A tyrosine sits on a helix of our target, an AbiTii domain-containing protein from Stenotrophomonas, just ahead of a loop bearing a phenylalanine and two aspartates. Facing it is a minibinder of 63 residues.

The target: MTDLLDLRGLLDLIVACNDDDAVWKTYGWVWAQEGDAASVGFHPQTRRGDDATDDGDGEPEPPITTSPRLWLYLEAITVASILDVQKQSRPLSGLDDYAQALDYYSQHDTFLDHGEPAPRDREEADRQGLSPGLYAAFDLTLETVEPAQRKAAASLVAEVKALSVGEALAQVRALPLAVARNVDRAASAVLQARFAAIGLALQVTGYRSFPWQERVQAQAG

The starting binder: MKYTNEELFELAYGKIKGISEKELKELLKEIEESSLTKKQKKRYSRRARDTLYKIQKGFAKDV

Predicted starting complex, target first:
């Protein structure tokens, strides 16, 4: 028996990969019941490393062939692209808007074209804590540095921001310091670990992918 | 230079990150000129075509 995801679950699953490369490496084809994206269940099939038997001409068979009946839908990476285009052109998109974008692409084999996004919509999405791209994003700020820590902080900031040590020291004395903006989850974790290794905590501001997800809470570094 | 069908698959799916608009256009040309079936050409071209669209719209510059 296969537990199908609804559209919300599918979208959440895809963005949990944190980047396109991870989506591609983790999932192959998405299978779906027949019907509109808002109304059907989905099965995102895990990518198999050894599944090259038919020279790319054969269609994958789902390991779950029971009820309900499933049809080949879209590759997971294509779903991610559709979501990304929809979110960048309409930053305040809700679940029904993503469903429309998916249905359009399924019918027309191209993206629904909304024209240019309104600049106010991008500003409003940022205020609501929504990331500018498809995946969660993070801003990292160095809020405090004790005098005894300044040399180590400056050396690390110099490396991270590609500055001279003198330039980095000036920045460390003018706190708070934006260490990084709009970085992905992996880069955020690496930077937090590097600063923690020299005894410094970064203030983390997280931006979520979709409005229905919980806001990312500020983390003590 | 011509690519095997396996090489086209790897280029179409495995090396999109960091690829330029020029390289994407060249990949699409190589897929179209290949011995792949019409179904395979559509499938292998999709990611490159979609990435090119995003670059041209300013959503993803030369990623």
């Amino acid at each position: 028996m296969t537990d199908l995801l609804d559209l919300r679950g599918l979208l959440d699953l895809i963005v949990a990969c944190n980047d396109d490369d991870a989506v591609w490496k983790t999932y192959g084809w998405v299978w779906a019941q027949e019907g509109d994206a808002a109304s059907v269940g989905f099965h995102p099939q895990t990518r198999r490393g050894d599944d090259a038997t038919d020279d790319g001409d054969g269609e994958p068979e789902p390991p779950i062939t029971t009820s309900p009946r499933l049809w080949l839908y879209l590759e997971a990476i294509t779903v991610a692209s559709i979501l990304d285009v929809q979110k960048q052109s309409r930053p305040l998109s809700g679940l029904d808007d993503y469903a429309q974008a998916l249905d359009y692409y399924s019918q027309h084999d191209t993206f629904l074209d909304h024209g240019e996004p309104a600049p106010r919509d991008r500003e409003e999405a940022d205020r609501q804590g929504l990331s500018p791209g498809l995946y969660a994003a993070f801003d990292l700020t160095l809020e405090t540095v004790e005098p005894a820590q300044r040399k180590a902080a400056a050396s690390l900031v110099a490396e991270v921001k590609a500055l001279s040590v003198g330039e980095a020291l000036a920045q460390v004395r003018a706190l708070p310091l934006a260490v990084a903006r709009n970085v992905d989850r992996a880069a955020s974790a690496v930077l937090q670990a590097r600063f923690a290794a020299i005894g410094l905590a970064l203030q983390v501001t997280g931006y979520r992918s979709f409005p229905w997800q919980e806001r990312v809470q500020a983390q003590a570094g | 230079m011509k690519y095997t069908n396996e090489e086209l698959f790897e280029l179409a799916y495995g090396k999109i990150k960091g690829i330029s608009e020029k390289e994407l256009k060249e990949l699409l040309k190589e897929i179209e000129e290949s011995s792949l079936t019409k179904k395979q050409k559509k499938r292998y071209s999709r990611r490159a075509r979609d990435t090119l669209y995003k670059i041209q719209k300013g959503f993803a510059k030369d990623v």

That tyrosine is Tyr105. The binder's third helix lies across it, while its first helix reaches the target's Trp24 and Glu75. Every structure here, and every verdict on binding, is computed rather than measured. Each mutant is built on the best design so far, which we call the template.

How does a mutant with lysine 42 to valine and lysine 57 to tyrosine compare with the template? It is predicted to bind more weakly. These third-helix lysines form salt bridges with the target's Asp109 and Asp113, respectively, and neither replacement finds a lasting partner. Lost charge pairing may be the cost, though we cannot apportion it.

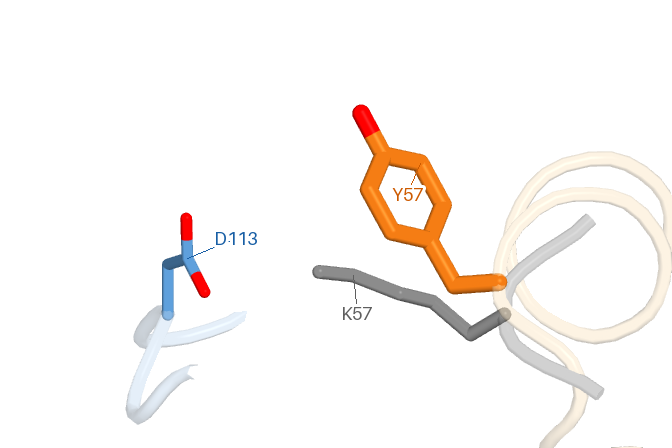
Lysine 57 to tyrosine beside the target's Asp113, with the old side chain gray, the new one orange and the target blue. The close-ups each come from a single predicted structure, whose polar contacts are dashed; the description keeps to bonds found in a majority of the models.

What happens if we go with tyrosine 13 to phenylalanine, tyrosine 53 to methionine and phenylalanine 59 to leucine? Predicted binding gets much weaker. Position 13 loses the target's Glu75, position 53 loses Val85, and position 59, in the closing loop, loses Ser89 and a backbone hydrogen bond to Gln88. Thinning several aromatic contacts at once probably adds up.

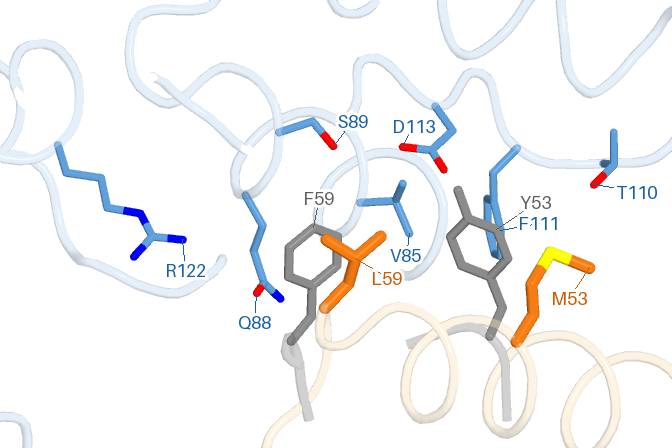
Phenylalanine 59 to leucine and tyrosine 53 to methionine, near the target's Val85, Gln88 and Phe111.

Does the arginine 46 to tyrosine mutant bind less or more avidly? Less avidly, in the model. From the third helix, arginine rests against the target's Thr78 and Tyr105 and pairs with Asp109. Tyrosine manages only a hydrogen bond to Asp109, suggesting that this spot suits a long, positive side chain.

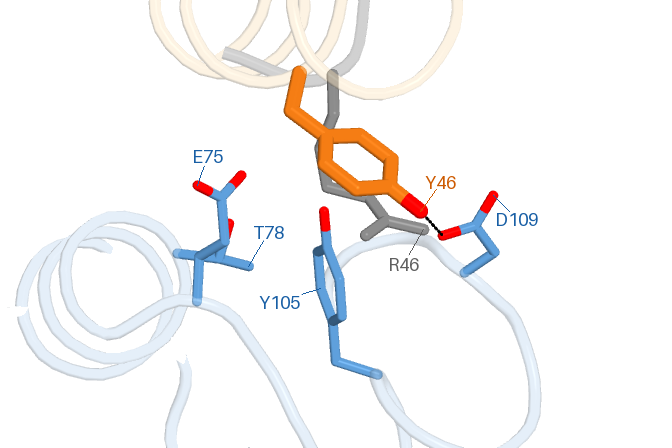
Arginine 46 to tyrosine, with the target's Thr78, Tyr105 and Asp109.

Does phenylalanine 9 to leucine weaken or strengthen the grip? Neither: the computed grip is essentially unchanged, and the template stays. This first-helix ring only grazes the target's Trp24, so leucine apparently has little to lose by missing it.

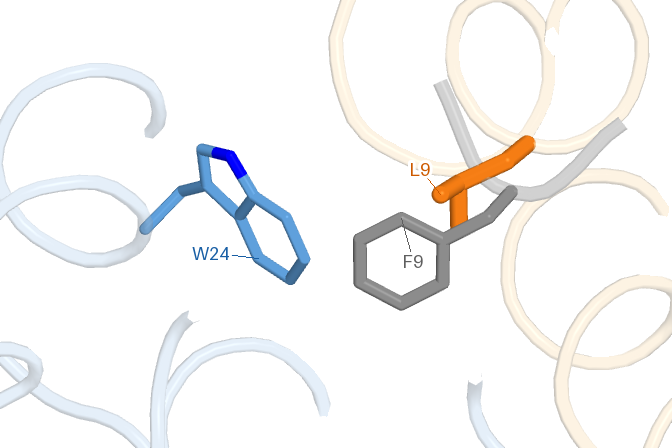
Phenylalanine 9 to leucine beside the target's Trp24.

How does a mutant with leucine 11 to methionine, lysine 22 to glutamate and lysine 29 to isoleucine bind? About as the template does, by prediction, so we leave it aside. These positions in the first two helices have no stable hold on the target before or after.

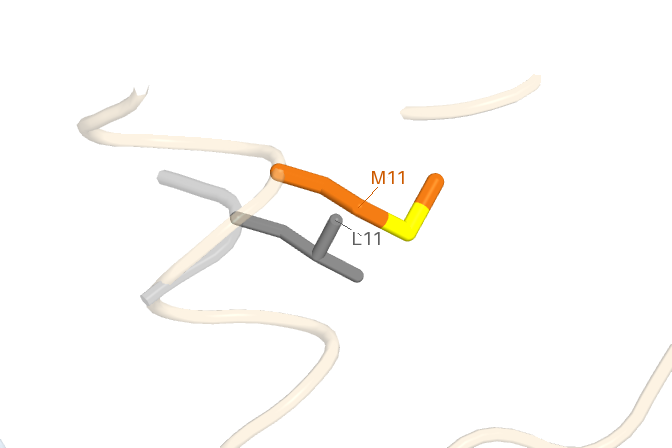
Leucine 11 to methionine, with no target residue near enough to draw.

What happens with lysine 42 to glycine, arginine 43 to glycine and tyrosine 53 to phenylalanine? Predicted binding is roughly unchanged, and the template stands. The glycines give up the target's Asp109, Trp29 and Gly56, while the new ring keeps Val85 and Phe111 and adds Asp113. The binder shifts, and new hydrogen bonds from its Arg47 and Lys54 to the target's Ser81 may offset the losses.

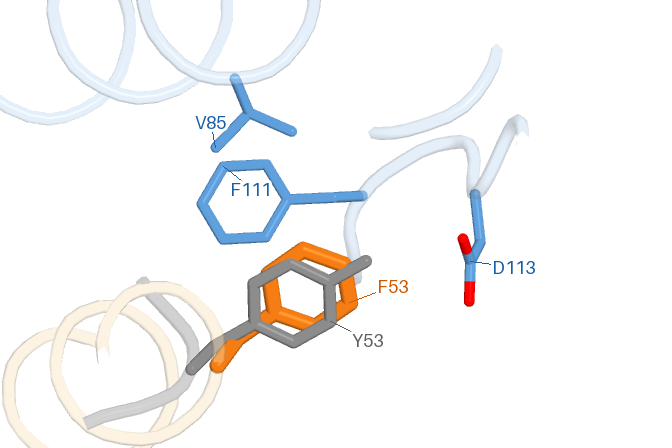
Tyrosine 53 to phenylalanine among the target's Val85, Phe111 and Asp113.

Is the lysine 39 to glycine mutant a less or more avid binder? More avid, the calculation says, and it becomes the template. This is despite losing a salt bridge from the start of the third helix to the target's Glu59. The binder's Phe9 and Gln40 now meet the target's Asp54 and Gly56, so removing the side chain may let that stretch settle closer.

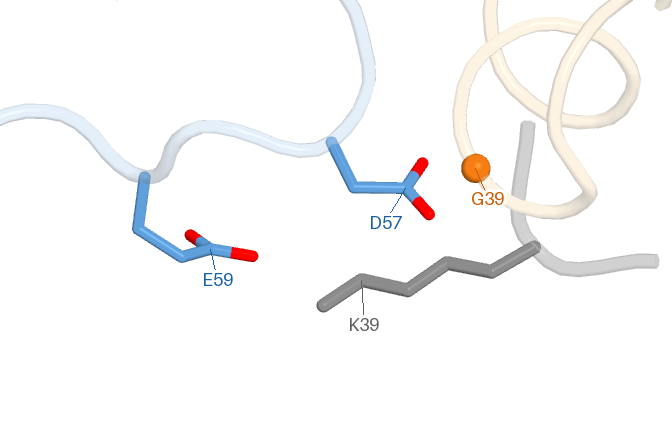
Lysine 39 to glycine near the target's Asp57 and Glu59.

Does tyrosine 13 to phenylalanine, on its own, weaken or strengthen the grip? It weakens the predicted grip. The ring still lies against the target's Trp24, but its contact and hydrogen bond with Glu75 are gone. Since the two side chains differ only by a hydroxyl, that bond probably matters.

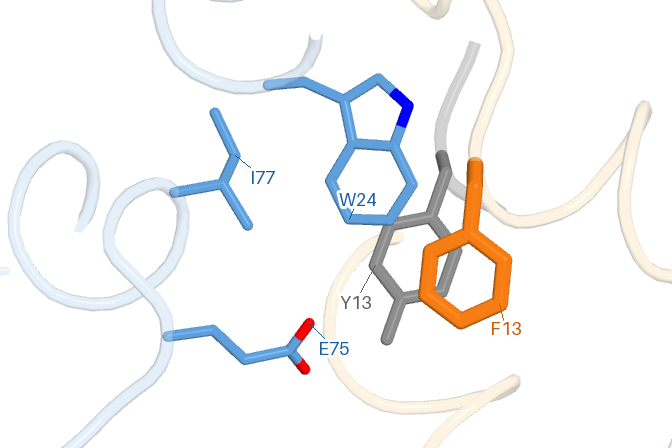
Tyrosine 13 to phenylalanine, with the target's Trp24, Glu75 and Ile77.

How does a mutant with tyrosine 13 to phenylalanine, arginine 46 to tryptophan and phenylalanine 59 to asparagine compare? It is expected to bind far more weakly. The original residues engage the target's Glu75, Asp109 and Val85, among others, so the changes strike across the site. The mutant cannot be placed reliably, leaving no new contacts to interpret.

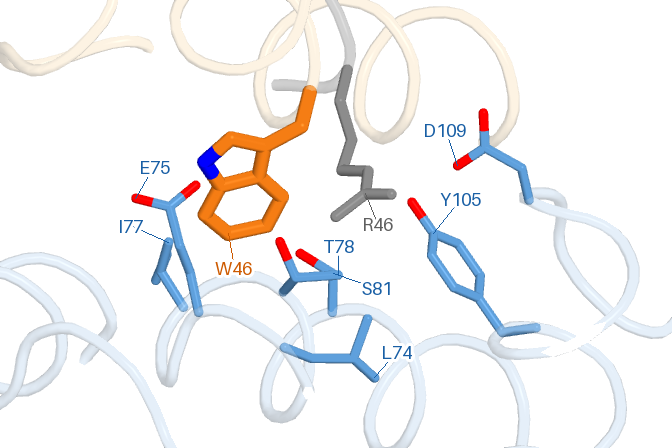
Arginine 46 to tryptophan, laid onto the template's pose near the target's Thr78, Tyr105 and Asp109.

What follows from arginine 47 to methionine and aspartate 50 to glycine? Modelled binding gets weaker. In the middle of the third helix, methionine preserves contact with the target's Ile77, but glycine gives up the hydrogen bond to Tyr105 and only brushes Phe111. The binder's Arg49 also loses its bond to Tyr105. A disrupted polar network is plausible, though neither change is tested alone.

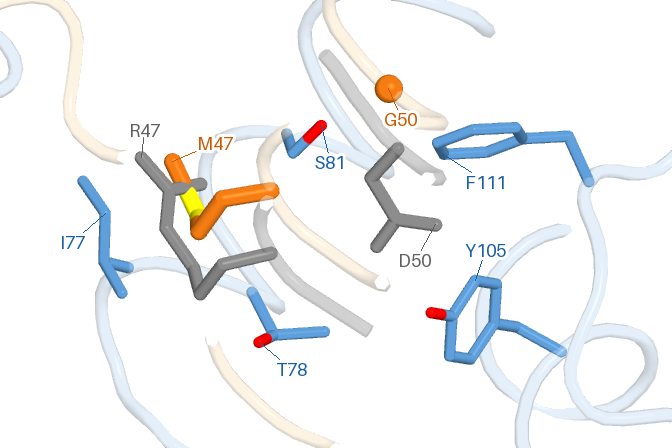
Aspartate 50 to glycine and arginine 47 to methionine, with the target's Ile77, Tyr105 and Phe111.

With phenylalanine 9 to glutamate, isoleucine 16 to valine and phenylalanine 59 to tyrosine, is binding less or more avid? More avid, by prediction, and all three enter the template. The binder's Glu9 still touches the target's Trp24, and position 16 remains out of contact. Tyr59 keeps the target's Val85 and Gln88, reaches Ser89, and hydrogen-bonds to Gln88 and Asp113. Its hydroxyl is an attractive explanation, but the changes share the result.

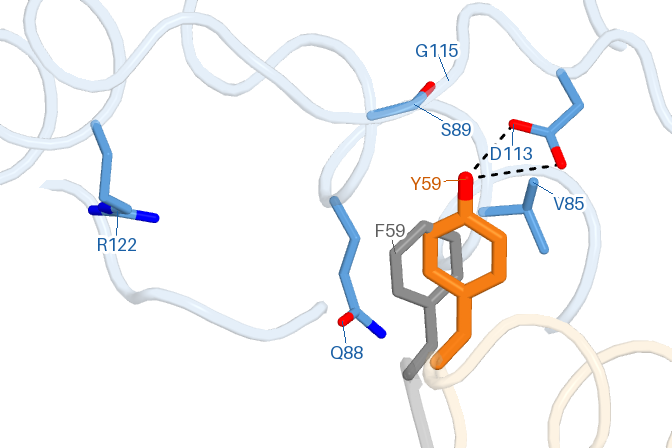
Phenylalanine 59 to tyrosine among the target's Val85, Gln88, Ser89 and Asp113.

Do threonine 37 to leucine, aspartate 50 to valine and tyrosine 53 to histidine weaken or strengthen the grip? They greatly weaken it in the model. The old residues hydrogen-bond to the target's Gly56 backbone, Tyr105 and Asp113, respectively. Leucine and valine side chains cannot form such bonds, though without a trustworthy pose this explanation remains a guess.

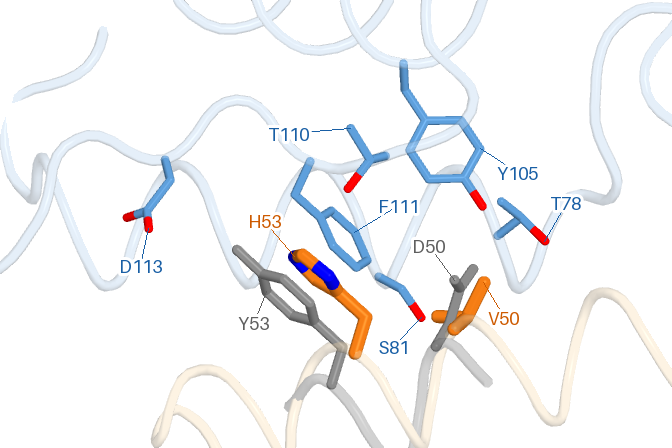
Aspartate 50 to valine and tyrosine 53 to histidine, with the target's Tyr105, Phe111 and Asp113.

How does a mutant with arginine 43 to asparagine and tyrosine 59 to threonine bind? Far more weakly than the template, as computed. Arginine lies against the target's Trp29 and Glu75 and pairs with Asp54, whereas asparagine scarcely reaches the surface. Threonine loses all the tyrosine's contacts. Both may be too short, although an earlier combination tolerates glycine at position 43.

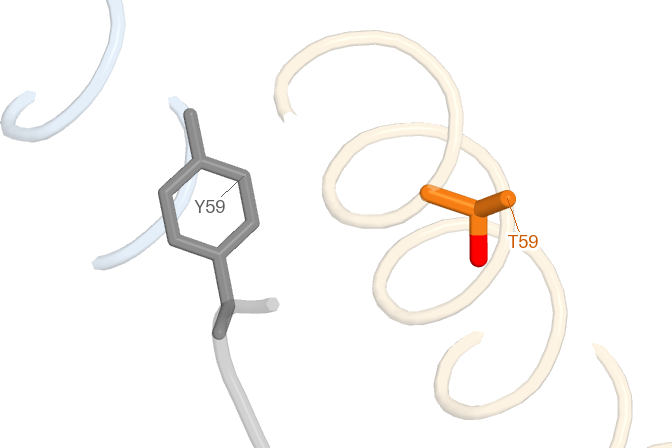
Tyrosine 59 to threonine, with the old binder laid onto the new pose and no target residue near enough to draw.

What happens if we change threonine 51 to histidine? Predicted binding weakens. Neither residue at this third-helix position holds the target, so local contacts offer no explanation. The effect may be indirect, since the binder's Tyr13 and Glu9 let go of the target's Glu75 and Trp24, respectively.

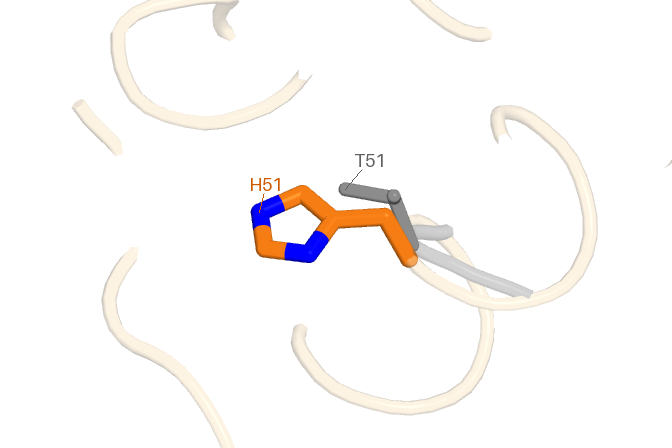
Threonine 51 to histidine, with no target residue within drawing distance.

Does a mutant with glycine 18 to glutamate and threonine 51 to histidine bind less or more avidly? More avidly, the model predicts, and both changes are kept. Since the histidine alone does harm, the glutamate earns the credit in this pairing, though neither has a steady contact. It may stabilize the first helix, where the binder's Lys17 gains a salt bridge to the target's Asp20 as its Lys15 loses one to Asp19.

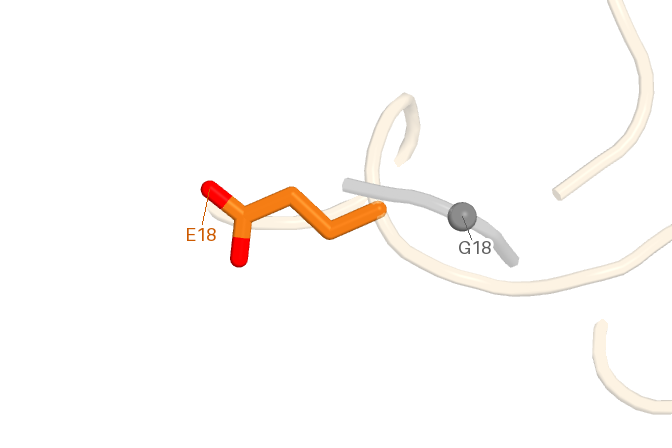
Glycine 18 to glutamate, with the old binder laid onto the new pose and no target residue close enough to show.

Do arginine 43 to histidine and lysine 57 to arginine weaken or strengthen the grip? They weaken the computed grip. Histidine forfeits contact with the target's Trp29 and salt bridges to Asp55 and Glu75. The new arginine pairs with the target's Asp113, which apparently does not compensate.

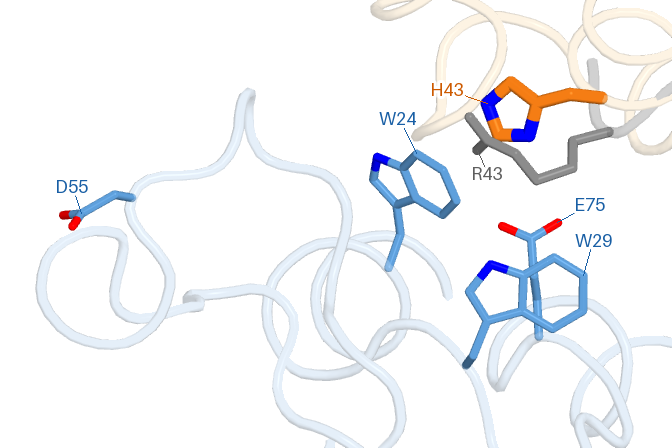
Arginine 43 to histidine, with the target's Trp29, Asp55 and Glu75.

The best design therefore carries phenylalanine 9 to glutamate, isoleucine 16 to valine, glycine 18 to glutamate, lysine 39 to glycine, threonine 51 to histidine and phenylalanine 59 to tyrosine. It is predicted to bind far better than the starting binder, with a confidently modelled interface.

Its sequence: MKYTNEELEELAYGKVKEISEKELKELLKEIEESSLTKGQKKRYSRRARDHLYKIQKGYAKDV

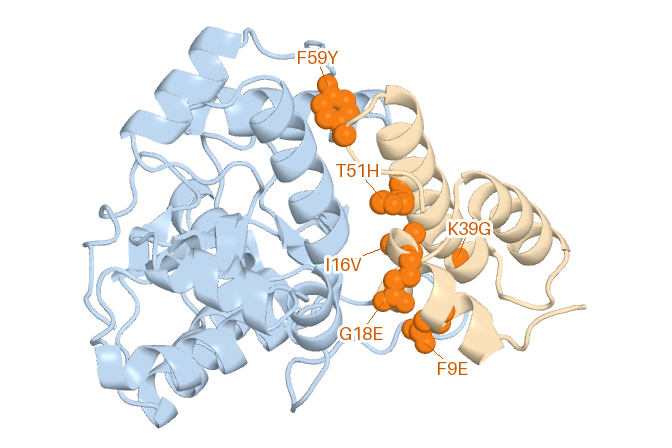
The final complex, with the target pale blue, the binder pale orange and the side chains that differ from the start as orange spheres.

So what does this target want? The predictions favor long, positive side chains facing its acids: the binder's Arg46 and Arg49 at Asp109, Arg43 at Asp55 and Glu75, Lys54 at Asp84, and Lys17 at Asp20. In the middle, they favor the binder's Asp50 as a hydrogen-bond partner for the target's Tyr105. On the flanks they favor tyrosines that both pack and hydrogen-bond, with Tyr13 at the target's Trp24 and Glu75, and Tyr59 at Val85 and Asp113. Binder position 53 seems to suit tyrosine or phenylalanine against the target's Phe111.

The predictions disfavor removing the binder's hydroxyl at 13 or putting a ring at 46, as well as the combinations that strip polarity from 50 or the ring from 59. Yet not every salt bridge deserves keeping, and a residue can matter without touching the target: the models prefer glycine at binder position 39 and, alongside His51, glutamate at 18.